Mutating a minibinder against a tRNA-binding protein

Our target was a tRNA-binding protein from Acetobacteraceae: MEPDSGQPAFSTASDALDIRVGTVTQARLDAGVTQMWIDFGPQFGIRRTATKLSKRYKADQLIGSQVCAVVNPRPQVTSFNQVLALGMPDRSGEVVLIRPDQRVPDGGKLF

Our starting point was a minibinder of 92 residues: MRLYVYEGSRLIAEIVLEPRPEDPEYVDGTVYERTDDGVYEYEIIFRREDLGLSNSLNPPLDDEPAEFTIPIDGRRYRARRDGDRYVAERID

Modelled complex:
Amino acid sequence: MEPDSGQPAFSTASDALDIRVGTVTQARLDAGVTQMWIDFGPQFGIRRTATKLSKRYKADQLIGSQVCAVVNPRPQVTSFNQVLALGMPDRSGEVVLIRPDQRVPDGGKLF
Amino acid sequence: MRLYVYEGSRLIAEIVLEPRPEDPEYVDGTVYERTDDGVYEYEIIFRREDLGLSNSLNPPLDDEPAEFTIPIDGRRYRARRDGDRYVAERID
């Protein structure tokens, strides 16, 4: 390891997912896939993702809401999926988002 | 603009910042992060105010200040102009 002796690079904690809360600032439906821009606060910025969510999610319902997402997914080299939103399937197999049960600061880490 | 990000003497990333003319309060960042396994490319959109950049409507990035602070994944780096590029070093 270099004289700085720390771990290399930004989010390289080797054995833990970095899951954080962010606020959706923009959302749109594109061919059955929901695109979201998620603000993780000033320390992590706005990052994009796309996932097939339950059709009950309208863009205006998503904007302003908070979601949980993995912010260090590797090796994710896609033009849109810069983070992975957390979700679970409903009875129809469509994804339902995982959210904090009360509003918390953006960029907060799931522990 | 292109930032060369260091921790100590080690180059850990290159970041390309590009303006958003249609949405000028934001800046597109493309990060080329160097790791033991290779170089990983990903994108972050920054608010200009979070970088301490001018709030004027649609300034080109080529008029950026001599230095600014950029937050990457919970760490803060001070970027300083070095010729035709920026060199950034961790400050926290």

Let's begin with the site. The binder's fourth strand paired with a target strand carrying I46, R47 and R48, and formed salt bridges to target R48 and D39. A binder loop hydrogen-bonded to the backbone of target Q43, while several binder side chains gathered around target F10, near the amino terminus.

Computation, not experiment, lies behind every structure and every effect on binding described here. In each round a script mutated the best design so far, which I'll call the baseline.

1. Y42G appeared highly detrimental to predicted binding. Binder Y42, on the fourth strand, had only grazed target F10, R47 and Q82, yet with glycine there the binder could not be placed reliably. Glycine is flexible and a poor strand former, so the mutation may have undermined the strand that met the target. The starting design remained the baseline.

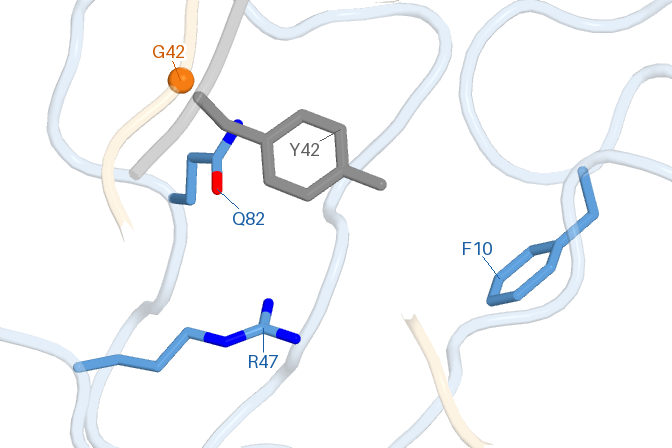
Y42G beside target F10, R47 and Q82, with the old side chain in gray, the new in orange and target residues in blue. Only one of the repeated predictions is pictured each time, with dashes for its possible hydrogen bonds; some don't hold up in repeat predictions, and the text doesn't count them.

2. Binding-wise, the R10H+R34W variant was predicted to be severely impaired. Binder R10, on the second strand, had made no lasting contact, and R34, on the third, had merely brushed target A9. Those contacts don't explain why the variant lacked a credible pose, and we can't assign the damage to either mutation. Both were dropped.

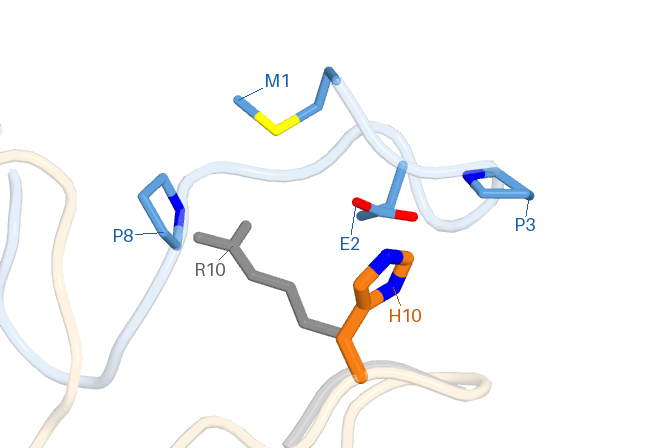
R10H, overlaid on the baseline pose, with target M1, E2, P3 and P8.

3. With P71A+D73N, the binder was expected to bind the target more readily. On its fifth strand, P71 had rested against target P42 and Q43, and alanine kept only Q43. In the following loop, N73 preserved the backbone hydrogen bond to target Q43, gave up packing against F10 and F44, and replaced a salt bridge to target R47 with a hydrogen bond, as a neutral amide can. Binder Y42 also settled against target P73. Neither mutation was tested alone, so the credit goes to the pair, which entered the baseline.

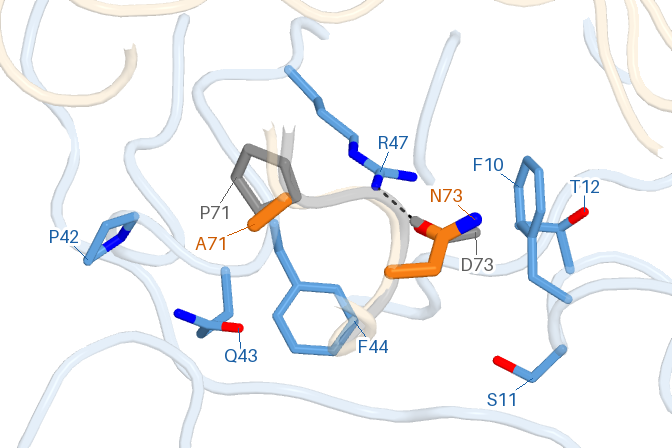
P71A+D73N with target F10, P42, Q43, F44 and R47.

4. D50F looked very harmful to modelled binding. Binder D50 sat in a loop against target P42, and with phenylalanine no dependable pose emerged. Aromatic rings often stack well on proline, so that one contact offers no explanation. The baseline kept D50.

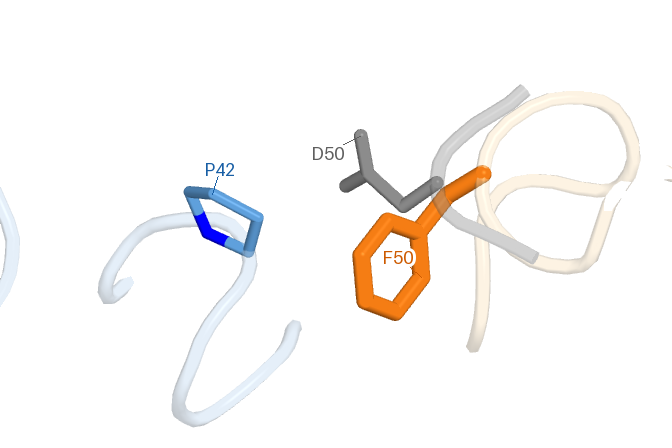
D50F, overlaid on the baseline pose, with target P42.

5. In predicted binding, the Y42I variant was impaired. The binder's tyrosine had leaned on target P73, whereas isoleucine lost that contact and only skimmed target R47 and Q82. Isoleucine suits a strand, which may be why it retained a pose where glycine had not, but it lacks the reach of the ring. Tyrosine stayed.

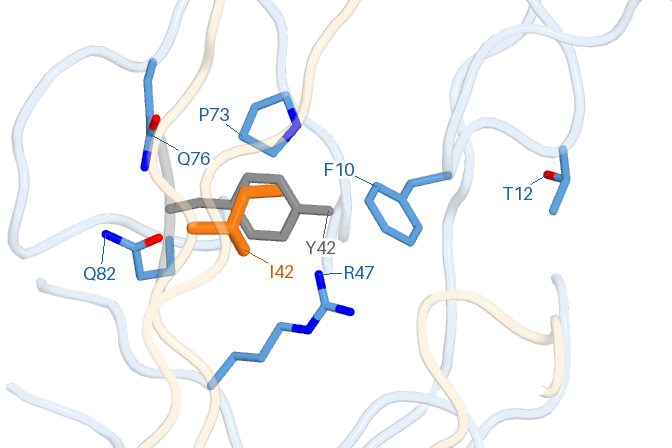
Y42I among target F10, T12, R47, P73, Q76 and Q82.

6. Carrying E43Q+A71R, the binder was predicted to bind less readily. Its fourth-strand E43 had formed a salt bridge with target R48 and held Q82 through packing and a backbone hydrogen bond, while its A71 lay against target Q43. The variant took a different pose, in which the new glutamine just reached target I63 and the arginine grazed target I46. Losing the charge pair is a plausible cause, but so is the bulkier arginine. Neither mutation was kept.

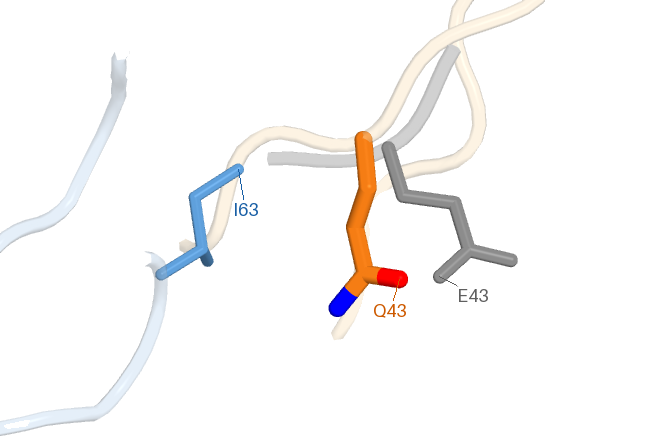
E43Q with target I63, the old binder overlaid on the new pose.

7. D50N appeared inconsequential for computed binding. Asparagine is about the size of aspartate, and from the binder's loop it met target P42 just as before. That suggests the negative charge here contributed little. The baseline stayed as it was.

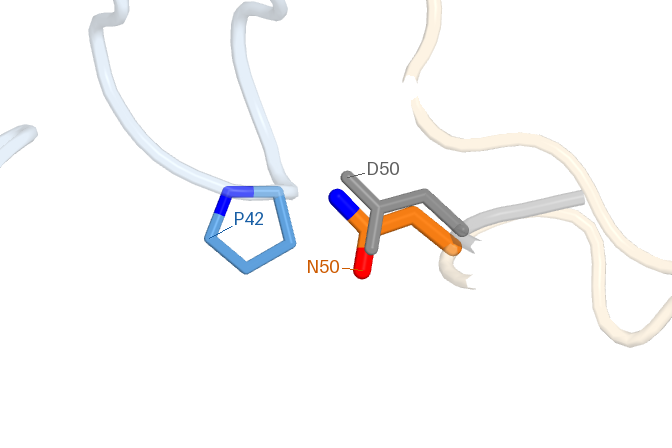
D50N beside target P42.

8. As for binding, the R47L variant was modelled as greatly weakened. This was the binder's own R47, on the fourth strand, which had paired with target D39 and lain along target I46. Leucine offers a hydrophobic surface but no charge, and the variant had no convincing pose. I would infer that the salt bridge was an important anchor. Arginine was retained.

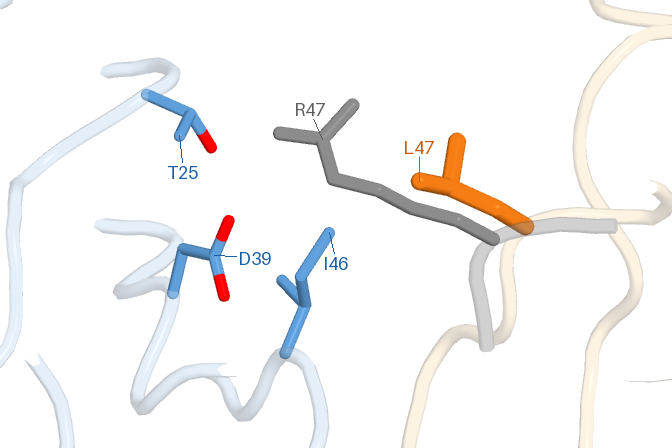
Binder R47L, overlaid on the baseline pose, with target T25, D39 and I46.

9. Given E33D+E43V, the binder was expected to bind far less readily. Its third-strand E33 had been resting on target F10, and its E43 had engaged target R48 and Q82. Aspartate shortened the first side chain, valine removed the charge of the second, and the complex could not be modelled with confidence. Both rounds that replaced E43 had now gone badly, though neither isolated it. The pair was discarded.

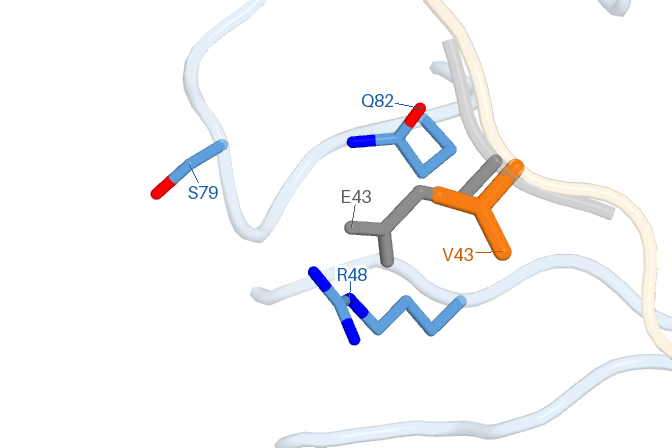
E43V, overlaid on the baseline pose, with target R48, S79 and Q82.

10. E33L came out as strongly detrimental to predicted binding. You might expect leucine to suit target F10, the glutamate's packing partner, but no trustworthy pose was found. In the starting design, binder E33 had also hydrogen-bonded to the F10 backbone and paired with target R74, so a long acidic side chain may have suited this neighborhood. The baseline's packing contact alone doesn't account for the loss. E33 stayed.

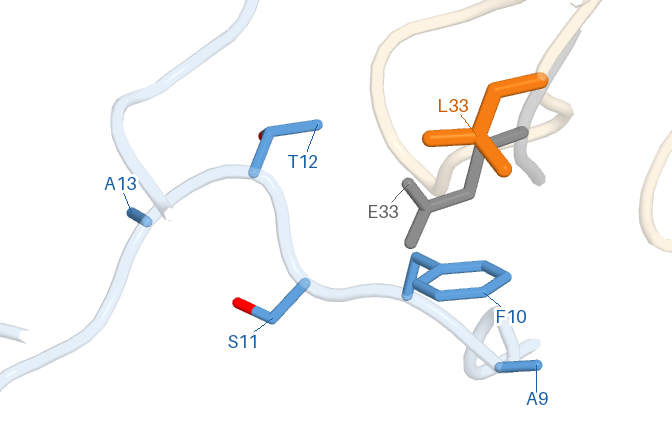
E33L with target A9, F10, S11, T12 and A13.

11. Binding-wise, the D50W variant was predicted to be improved. Where aspartate had touched only target P42, tryptophan spread across target D39, G41, P42, G45 and I46. The pose shifted, binder E33 regained its salt bridge to target R74, and binder Y42 came away from target P73. Glycines leave the backbone exposed, which probably gave the broad indole ring a surface to lie on. Remember that phenylalanine fared badly here, so being aromatic was not enough, and tryptophan's particular size and shape may have mattered. W50 joined the baseline.

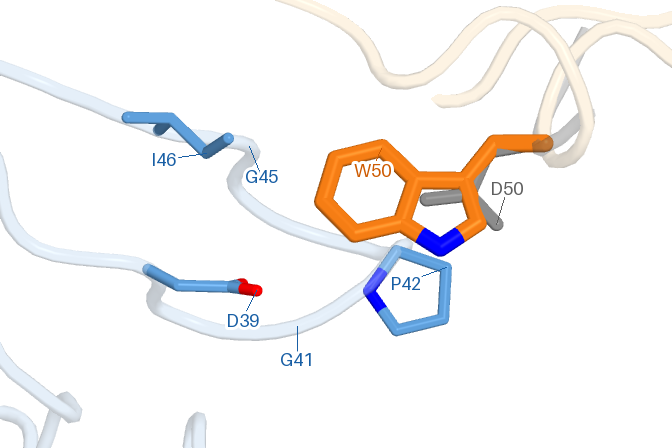
D50W with target D39, G41, P42, G45 and I46.

12. With Y40E+Y42E, the binder was computed to engage the target much less readily. On its fourth strand, Y40 had lain against target R74, and Y42 had lightly touched target R47 and Q82. Glutamates near arginines sound attractive, yet the variant had no reliable placement. Losing two rings, or crowding acids beside binder E41 and E43, may have unsettled the strand. Both tyrosines were kept.

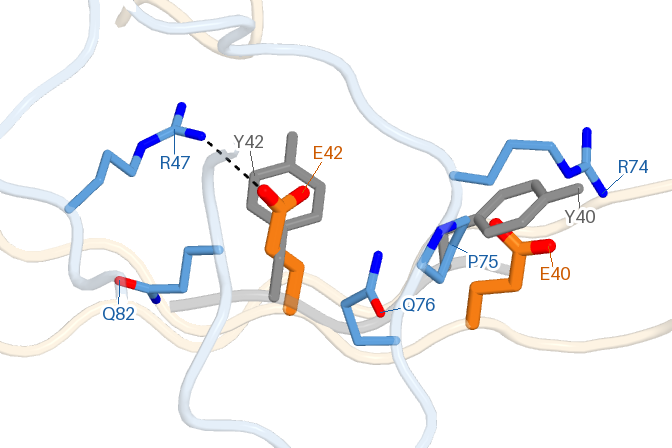
Y40E+Y42E with target R47, R74, P75, Q76 and Q82.

13. N73K appeared very damaging to modelled binding. The binder's loop asparagine had hydrogen-bonded to target R47 and to the backbone of Q43. In a shifted pose, lysine instead made a backbone hydrogen bond with target Q26 and sat near the like charge of target R28, while binder E33 lost its bridge to target R74. Aspartate and asparagine had both been accommodated beside target R47, so charge repulsion is a reasonable reading. N73 remained.

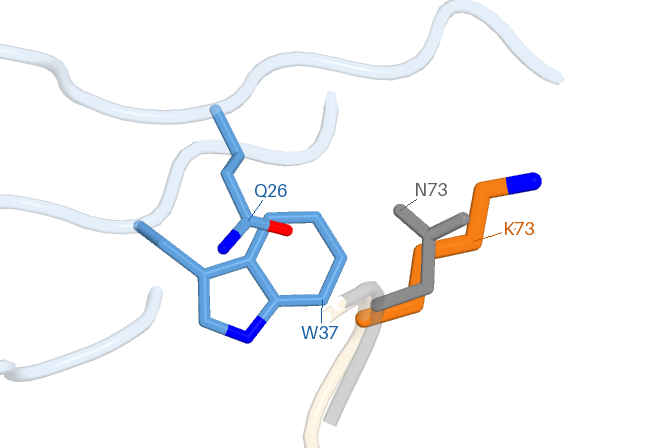
N73K with target Q26 and W37, the old binder overlaid on the new pose.

14. In computed binding, the I44F variant was badly impaired. Binder I44, on the fourth strand, had fitted against target G45 and R47, and phenylalanine left the pose uncertain. The two backbones ran close together here, so the larger ring may have had no room. The baseline kept isoleucine.

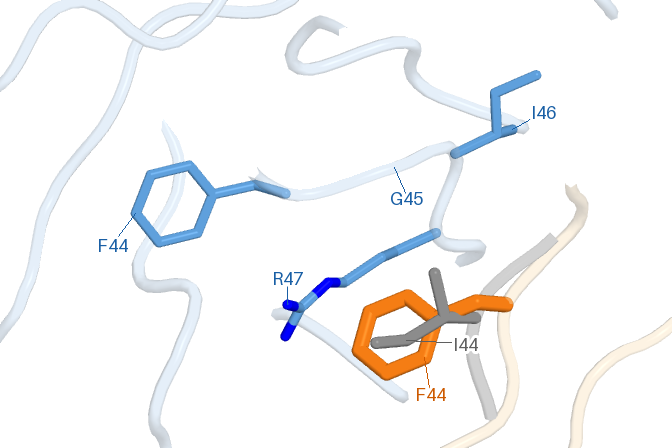
I44F, overlaid on the baseline pose, with target F44, G45, I46 and R47.

15. Bearing I45R, the binder was predicted to bind the target less readily. Like isoleucine, arginine at this fourth-strand position made a backbone hydrogen bond with target I46 and packed against it, although the pose shifted. The contacts therefore say little about the loss, but a compact hydrophobic side chain may be the better partner for I46. The mutation was set aside.

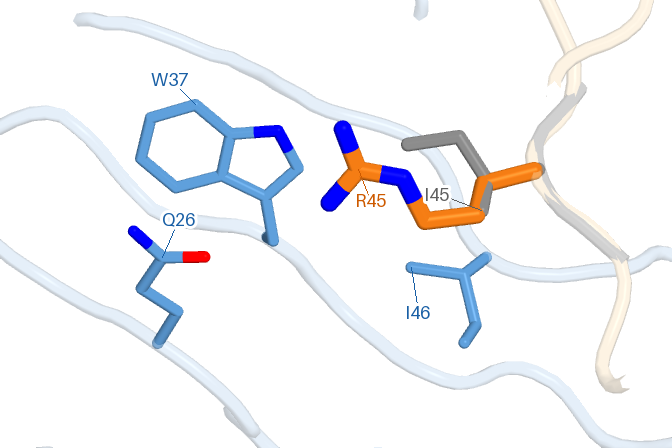
I45R with target Q26, W37 and I46.

16. R76T appeared beneficial to predicted binding. This position, on the binder's sixth strand, made only glancing contact with target Q43 both before and after, so the contacts don't explain the gain. Threonine favors strands and might have steadied the binder's own sheet. T76 was carried forward.

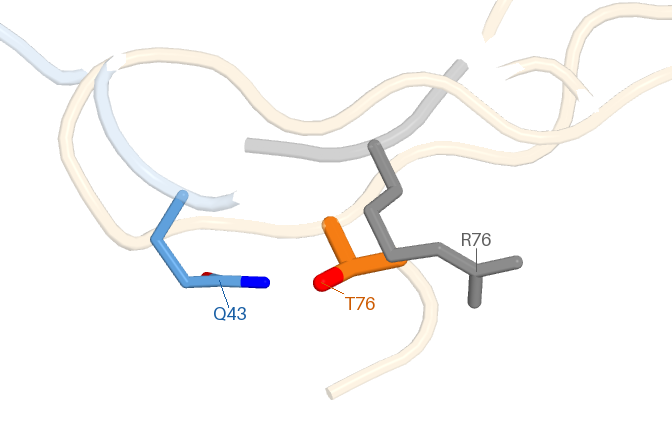
R76T beside target Q43.

The best design overall thus carried P71A+D73N+D50W+R76T. Its predicted binding was far better than that of the starting design, and its interface was modelled with confidence.

Here is its sequence: MRLYVYEGSRLIAEIVLEPRPEDPEYVDGTVYERTDDGVYEYEIIFRREWLGLSNSLNPPLDDEPAEFTIAINGRTYRARRDGDRYVAERID

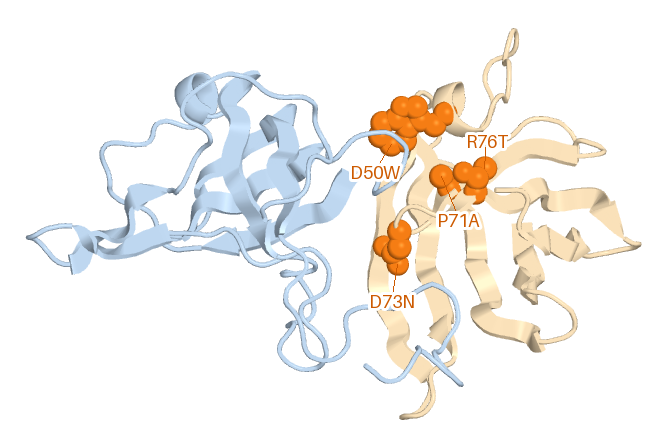
The whole final complex, with the target in pale blue, the binder in pale orange and side chains that differ from the start as orange spheres.

So what does this target want from a binder? The predictions favored a strand paired with the backbone of target I46, with compact hydrophobic side chains at binder positions 44 and 45 and binder Y26 packing alongside. They favored complementary charges on either side: binder R47 for target D39 and, on less direct evidence, binder E43 for target R48. Target R74 was finally held by binder Y40 and D37, while the early contacts with target F10 no longer featured.

Around the target loop from G41 to G45, the predictions favored tryptophan at binder position 50, along with backbone hydrogen bonds from binder N73 and G74 to target Q43. Binder A71 and N73 were favored as a pair, and T76 helped for reasons the contacts left open.

They argued against lysine at binder position 73, phenylalanine at 44 or 50, arginine at 45 and leucine at 47. They also favored leaving binder E33 and Y42 alone: neither was prominent in the final interface, yet every variant that replaced either was predicted to bind worse.